Edits to a minibinder against a Bacteroidota START-like protein

The target was a START-like domain-containing protein from Bacteroidota, of which the sequence here may cover a single domain. Its binding site spanned helices, strands and loops, with many aspartates and glutamates alongside a few aromatic and aliphatic side chains.

Target sequence: MSKKKYELEVPVQASPSFLYNYISTPSGLSEWFADNVNSRSDKFTFIWDDYEEVAHLIRSKFDEYVRFRWEHDEDSKYYFELKIQEDELTGDVSLIVTDFAEEDELDEAKDLWASQLEDLKHIIGS

The starting design was a 64-residue minibinder that faced this site mainly through its second helix.

Starting sequence: RKLVTTPSDIVDDEALSIPQLEGLLAGTRAHLAATPDSRQNKRERIRDFRTILILRRRLRELRQ

Predicted structure:
Amino acid sequence: MSKKKYELEVPVQASPSFLYNYISTPSGLSEWFADNVNSRSDKFTFIWDDYEEVAHLIRSKFDEYVRFRWEHDEDSKYYFELKIQEDELTGDVSLIVTDFAEEDELDEAKDLWASQLEDLKHIIGS
Amino acid sequence: RKLVTTPSDIVDDEALSIPQLEGLLAGTRAHLAATPDSRQNKRERIRDFRTILILRRRLRELRQ
Repeated sequence: MSKKKYELEVPVQASPSFLYNYISTPSGLSEWFADNVNSRSDKFTFIWDDYEEVAHLIRSKFDEYVRFRWEHDEDSKYYFELKIQEDELTGDVSLIVTDFAEEDELDEAKDLWASQLEDLKHIIGS
Repeated sequence: RKLVTTPSDIVDDEALSIPQLEGLLAGTRAHLAATPDSRQNKRERIRDFRTILILRRRLRELRQ
């Protein structure tokens, strides 16, 4: 296996339902993850400038998580996942990103996610 | 000299050679290293990060 699994966790000051809209819908994802997003059934097209990449929504649970697989990974076990976690005692909410990257590009992959997640937090006001 | 390229430039020229892709990768990395990590540069830096990952993927495909 050439890709390594990694996670990032960021706190988000939003209800799970509010945050789920930003991670699960074309309009929500267009606010922070891509310049534009279109979907048809489980097929999501993510657009940055005039470049497109397609991922399929392979698994989800309402108000909890979405799991995508890029088309360029379609014959693999690799995916990326956005998961909402709420602390039962404090009500604190966090977003957990799971992704896979080559070991020698983990730092770059993590930096990309961190920058995009900072945009999400800014838009939400957290 | 402008060494930054967009992801679409990479995809649109499917005939790019391994040396050409290696040059673009090095150039994109140099541009990122020279671009301060500030809010004004965030979008540009995100584009560089993404371009690096796309170039690396393309190189892996061609080398295999």

All structures and changes in binding described here were predicted by computation, and none was observed in an experiment. Each step edited the best design up to that point, called the parent sequence, and was compared with it. Edits always refer to binder positions.

1. The edit p.Arg50Leu left predicted affinity about the same. In the binder's second helix, Arg50 had rested against target Trp48 and Leu112 and formed a hydrogen bond with target Gln116. Leucine kept the packing and lost the bond, which suggested that the nonpolar stretch of the arginine did much of the work here. The edit was not retained.

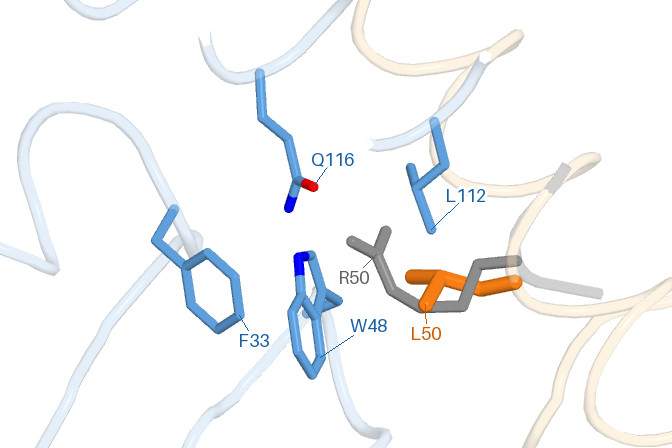
The edit p.Arg50Leu, with the old side chain in gray, the new one in orange, and target Phe33, Trp48, Leu112 and Gln116 in blue. In every panel, a dashed line is a polar contact in that particular model; the text follows the consensus of the predictions, so the two can differ.

2. With p.Arg57Glu, the design underperformed in silico. Arg57, further along the same helix, had made a salt bridge with target Glu53 and hydrogen bonds with target Tyr51 and His72, while also lying against the histidine. The variant could not be placed reliably on the target. Glutamate probably failed to replace those hydrogen bonds and was repelled by target Glu53. The parent sequence stood.

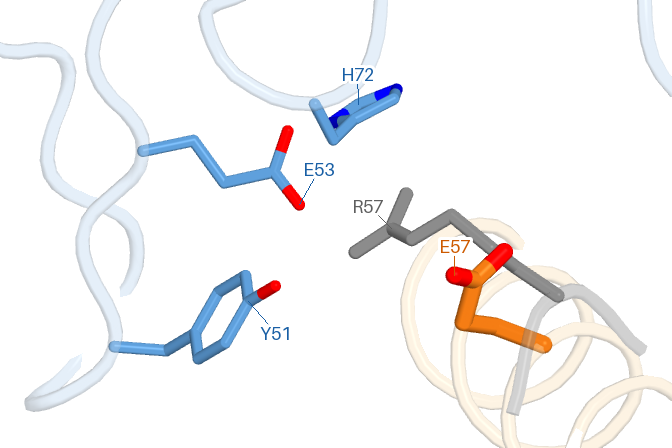
The edit p.Arg57Glu beside target Tyr51, Glu53 and His72.

3. Combining p.Arg56Pro with p.Arg57Glu made predicted affinity fall. Binder Arg56 had lain against target Asp104 and Glu105, forming salt bridges with both, so the pair removed neighboring positive charges from a helix facing acidic residues. No dependable pose emerged. Proline may also have distorted the helix, but the glutamate had already been unfavorable alone, and the proline's share remained unknown. Both edits were dropped.

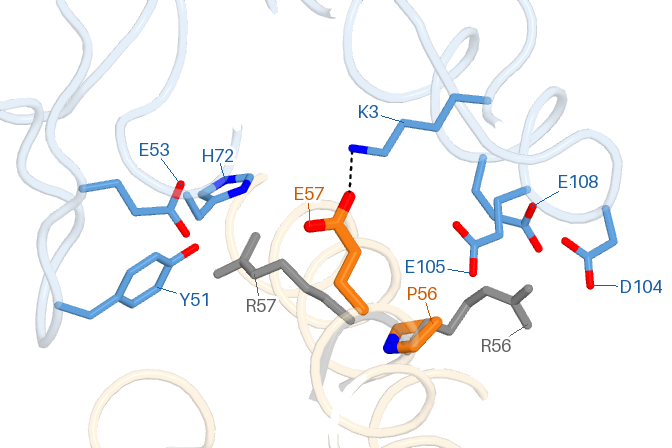
The edits p.Arg56Pro and p.Arg57Glu, with target residues including Glu53, His72, Asp104 and Glu105.

4. The pair p.Ile46Leu and p.Arg60Gly performed on a par with the parent sequence in silico. In the second helix, Ile46 had sat against target Leu112 and Ser115, whereas leucine only grazed that patch. Glycine gave up the salt bridges from binder Arg60 to target Glu102 and Glu105, and binder Leu53 lost its contact with the latter. Meanwhile, binder Lys42 gained hydrogen bonds to target Ser115, which may have offset the losses. Neither edit was kept.

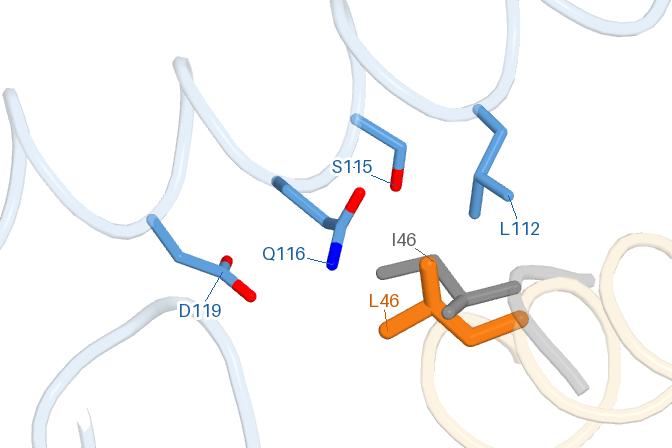
The edit p.Ile46Leu among target Leu112, Ser115, Gln116 and Asp119.

5. Predicted affinity fell with p.Arg57Lys and p.Arg60Pro. The variant's placement was too uncertain to assign contacts. Lysine preserved the positive charge but lacked arginine's broad guanidinium group, so it may have been unable to engage target Tyr51, Glu53 and His72 together. Proline removed the charge facing target Glu102 and Glu105 and could have disturbed the end of the binder helix. Either edit might have been responsible, and both were discarded.

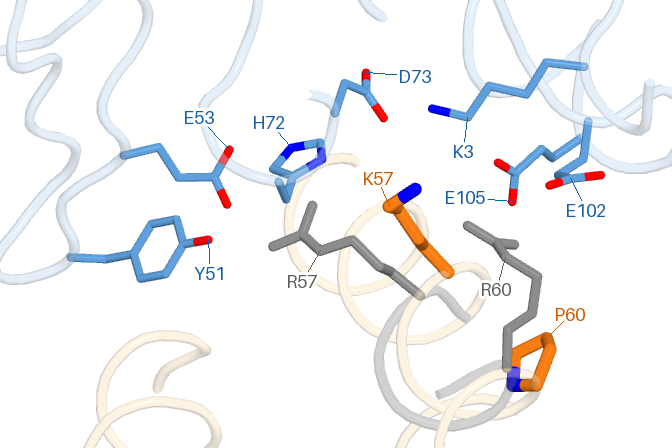
The edits p.Arg57Lys and p.Arg60Pro, overlaid on the parent's pose near target Glu53, His72, Glu102 and Glu105.

6. The single edit p.Ile52Lys underperformed in silico and was set aside. Ile52, in the second helix, had only brushed target Glu108, and the variant had no trustworthy pose. The contacts did not explain the decline, since a lysine near a glutamate would ordinarily seem reasonable. One possibility was that the isoleucine helped support the binder's own fold.

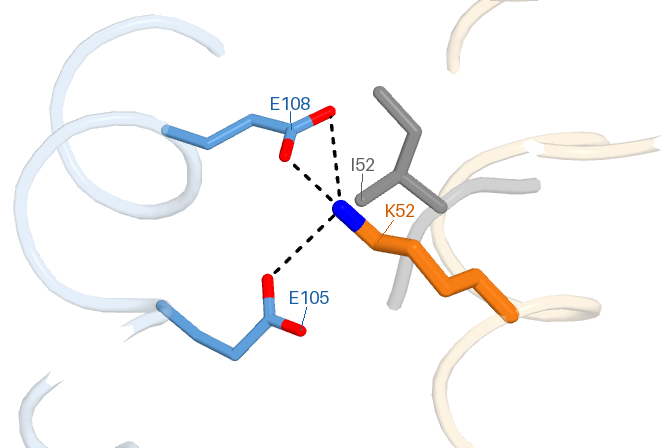
The edit p.Ile52Lys near target Glu105 and Glu108.

7. After p.Arg56Tyr and p.Arg57Val, predicted affinity fell. The variant could not be positioned with confidence, but neither neutral side chain could have replaced the arginines' salt bridges to target Asp104, Glu105 and Glu53. Valine was also short and offered no side-chain hydrogen bonds. Lost polar interactions were thus a plausible cause, though the two effects could not be separated. The parent sequence was unchanged.

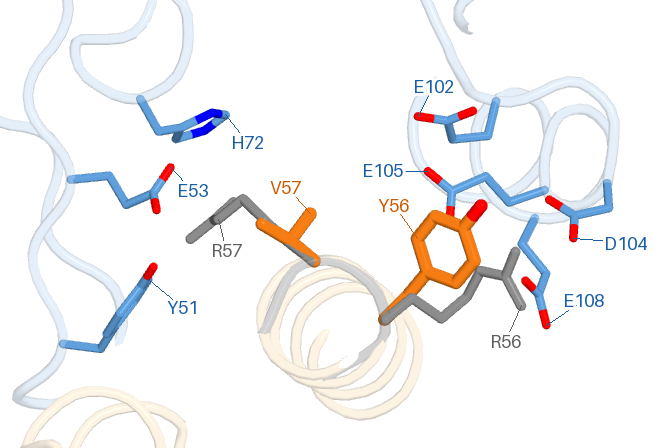
The edits p.Arg56Tyr and p.Arg57Val, overlaid on the parent's pose near target Glu53, His72, Asp104 and Glu105.

8. The edit p.Arg43Lys made no appreciable difference to predicted affinity. Early in the second helix, Arg43 had formed salt bridges with target Asp35 and Asp49, while lysine held no lasting contact. Those bridges apparently contributed little, or the retained positive charge was sufficient near this acidic surface. Arginine stayed in the parent sequence.

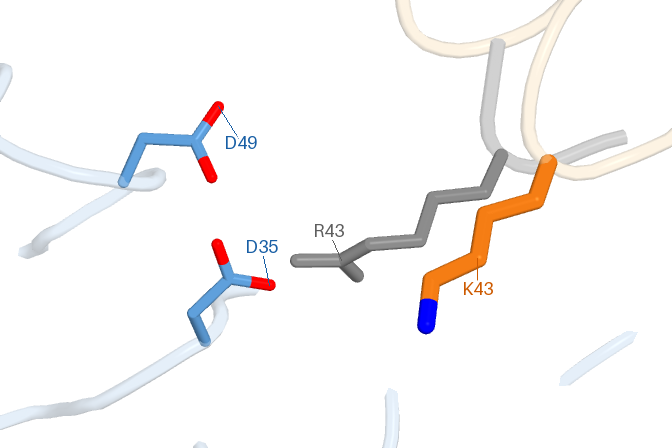
The edit p.Arg43Lys with target Asp35 and Asp49.

9. With p.Phe49Gln, predicted affinity rose sharply. Phe49, midway along the second helix, had pressed against target Asp111 and Leu112. Glutamine maintained the leucine contact and added hydrogen bonds to target Ser115 and the backbone of target Asp111. Its amide probably suited this partly polar patch by satisfying groups that a phenyl ring could only cover. Nearby, binder Ile46 gained packing with target Gln116, as did binder Leu53 with target Leu112. Binder Arg43 left target Asp35 and replaced binder Lys42 in a salt bridge with target Asp119. This variant became the parent sequence.

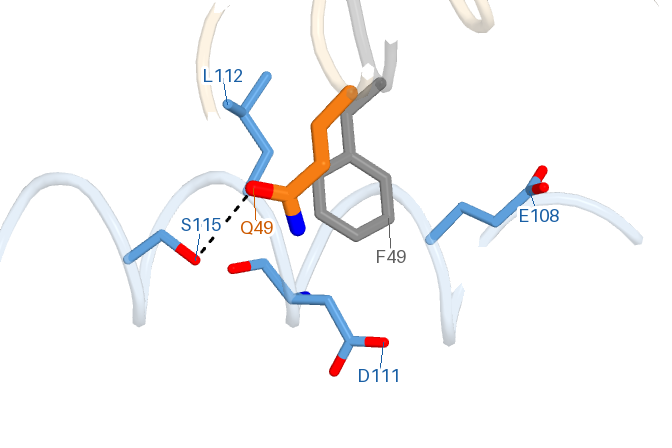
The edit p.Phe49Gln facing target Glu108, Asp111, Leu112 and Ser115.

10. Together, p.Asp13Leu and p.Lys42Met outperformed the parent sequence in silico. In a binder loop, Asp13 had made no stable contact, while leucine lightly touched target Tyr51. In the second helix, Lys42 had leaned on target Asp119, and methionine extended that packing to target Glu118. The binder's N-terminal region also shifted: its Pro7 and Val11 left target Tyr51, its Val4 settled there, and its Leu3 met target Asp50 and formed a backbone-to-backbone hydrogen bond with target Tyr51. Broader packing or the removal of a negative charge might have helped, but neither edit was tested alone. Both were carried forward.

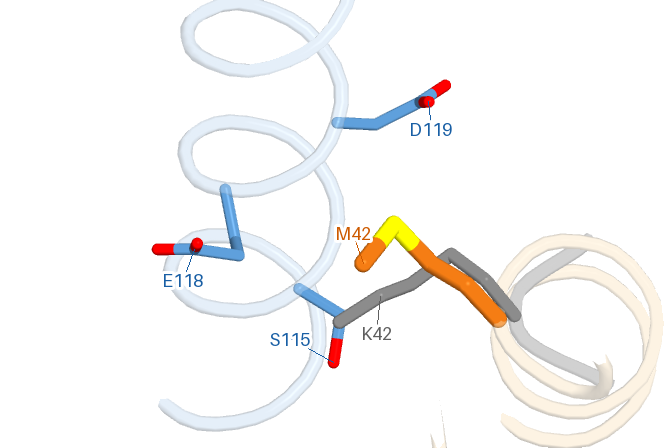
The edit p.Lys42Met alongside target Ser115, Glu118 and Asp119.

11. The variant bearing p.Leu16Tyr and p.Arg57Tyr underperformed in silico. Binder position 16, in a loop, had no persistent target contact before or after. Tyr57 still lay against target His72 but lacked arginine's hydrogen bonds and its salt bridge to target Glu53, suggesting that packing alone was insufficient there. Binder Leu3 and Val4 also lost their hold on target Asp50 and Tyr51, although binder Ile46 gained contact with target Asp119. The edits were not adopted.

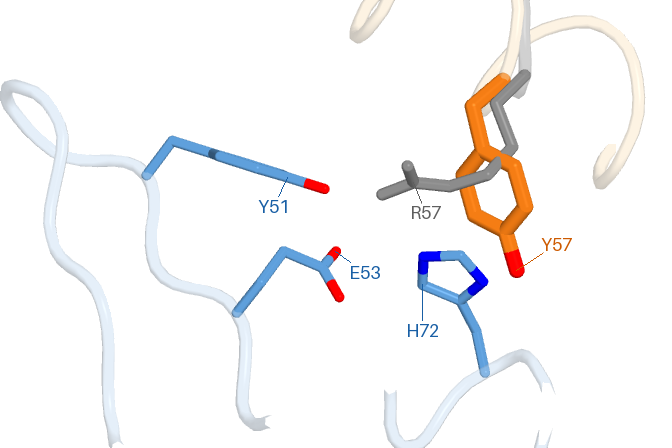
The edit p.Arg57Tyr with target Tyr51, Glu53 and His72.

12. Predicted affinity held steady with p.Leu59Ile. Neither side chain at this position late in the second helix engaged the target consistently, so an exchange of similar hydrophobic residues presumably altered little at the interface. The parent sequence kept its leucine.

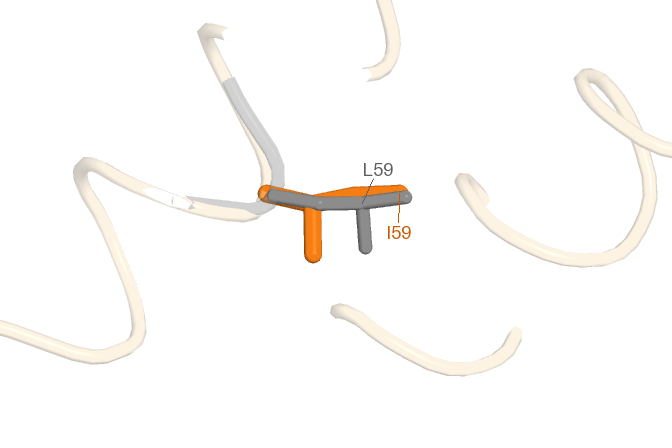
The edit p.Leu59Ile, with no target residue near enough to be drawn.

13. With p.Arg47Pro and p.Arg57Val, predicted affinity fell steeply. Binder Arg47 had been in marginal contact with target Asp49, and proline made no lasting contact. Val57 retained packing against target His72 without any of arginine's polar interactions. Binder Arg50 also lost contact with target Leu112, while binder Leu13 settled against target Tyr51. A proline inside the main binding helix may have compounded the loss at position 57, though neither edit was isolated. Both were rejected.

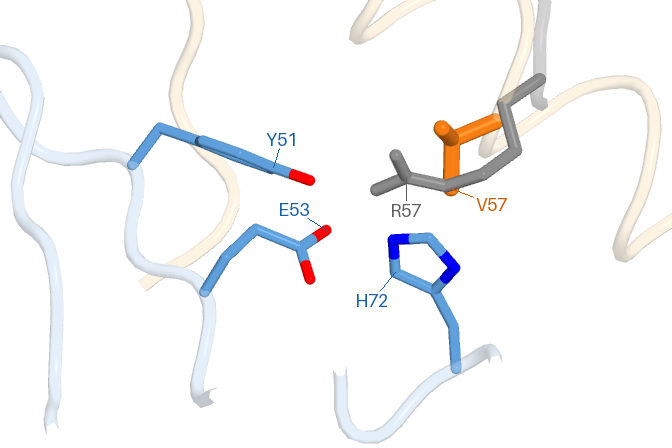
The edit p.Arg57Val next to target Tyr51, Glu53 and His72.

14. The edits p.Arg1Met and p.Thr5Ile roughly matched the parent sequence in silico. At the binder's N-terminus, methionine reached target Tyr51 where arginine had had no regular partner. In the first strand, isoleucine lost the hydrogen bond from Thr5 to target Asp49. Binder Leu3 and Val4 changed packing partners, and the backbone bond to target Tyr51 disappeared. New packing seemed to balance lost hydrogen bonding, and the pair was not kept.

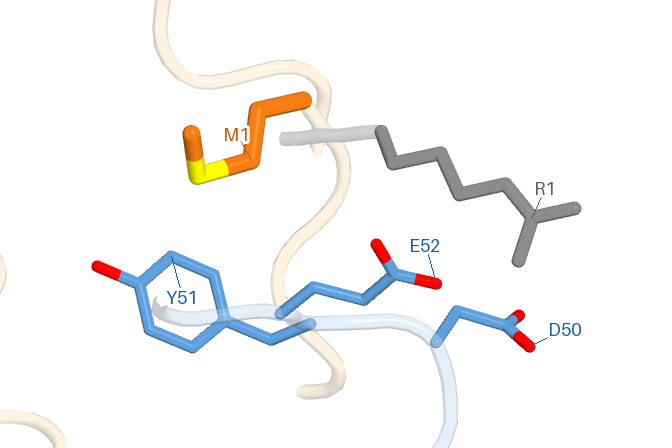
The edit p.Arg1Met near target Asp50, Tyr51 and Glu52.

15. Predicted affinity rose with p.Asp9Gly and p.Arg39Met. Binder position 9, in a loop, had no sustained target contact in either form, and methionine at the start of the second helix rested on target His122 as arginine had. The contacts therefore left the gain unexplained. Glycine might have eased the loop's turn or reduced repulsion from the acidic target, or methionine might have suited the histidine ring better. Both edits entered the parent sequence.

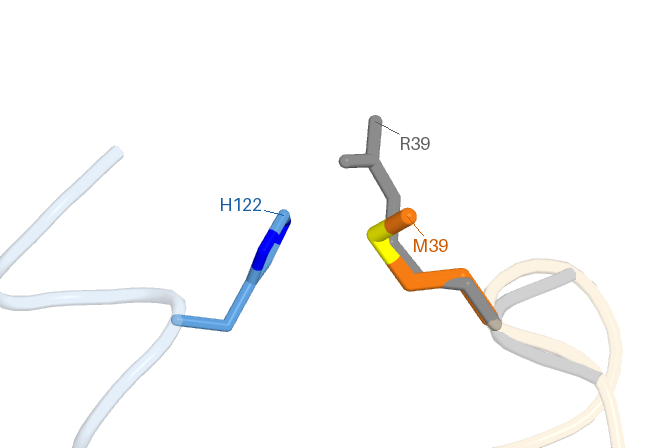
The edit p.Arg39Met beside target His122.

16. The edit p.Ile10Lys left predicted affinity essentially level. In the binder's second strand, Ile10 had only skimmed target Asp50, whereas lysine lay against it and formed salt bridges with target Asp49 and Asp50. However, binder Arg47 lost its own bridge to target Asp49, so the lysine may largely have traded one charge pair for another. Binder Leu3 also exchanged packing against target Asp50 for a backbone hydrogen bond. The edit was not carried forward.

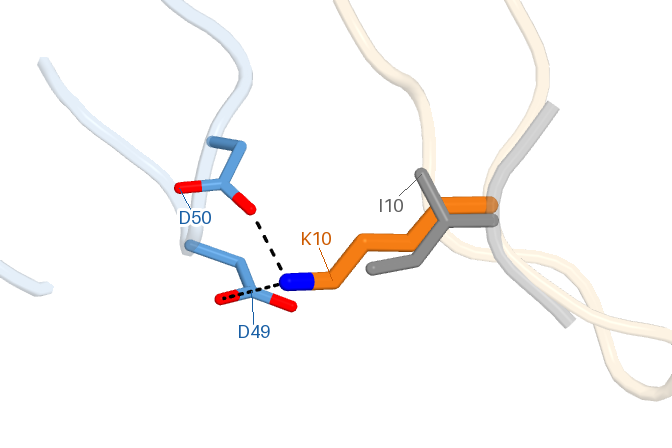
The edit p.Ile10Lys with target Asp49 and Asp50.

The best design overall came from step 15 and carried p.Asp9Gly, p.Asp13Leu, p.Arg39Met, p.Lys42Met and p.Phe49Gln. It far outperformed the starting design in silico, and its interface was predicted with confidence.

Final sequence: RKLVTTPSGIVDLEALSIPQLEGLLAGTRAHLAATPDSMQNMRERIRDQRTILILRRRLRELRQ

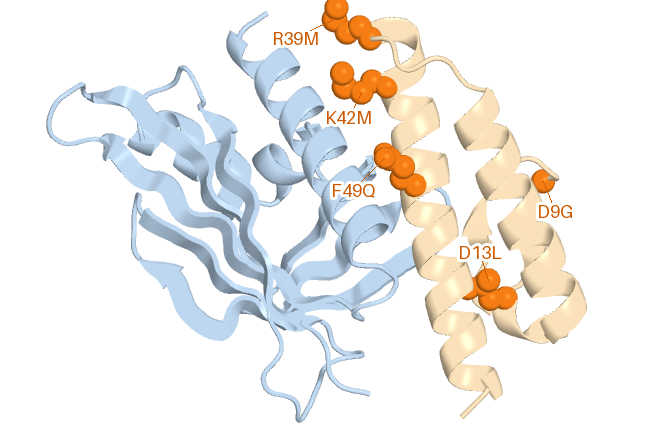
The whole final complex, with the target in pale blue, the binder in pale orange and side chains that differ from the start as orange spheres.

The predictions favored a binder helix that combined positive charge with well-placed hydrogen bonds. The clearest preferences were for arginine at binder position 57, facing target Tyr51, Glu53 and His72, and for glutamine over phenylalanine at position 49, facing target Asp111 and Ser115. Binder Ile46, Arg50, Leu53 and Ile54 supplied the central packing, with leucine serving about equally well at position 50. Binder Arg56 and Arg60 paired with the acidic stretch from target Glu102 to Glu108, although neither was edited alone and glycine at position 60 was tolerated in one pair. Around the edges, the favored design had methionines at positions 39 and 42 and uncharged residues at 9 and 13, all supported only by paired edits.

The predictions disfavored every variant that replaced binder Arg57, as well as lysine at position 52. Proline in the second helix also appeared worth avoiding, though it was only ever tried alongside a change at position 57. Extra salt bridges to target Asp49 and Asp50 brought no predicted gain, so even on this acidic target, the placement of a positive charge seemed to matter more than the total.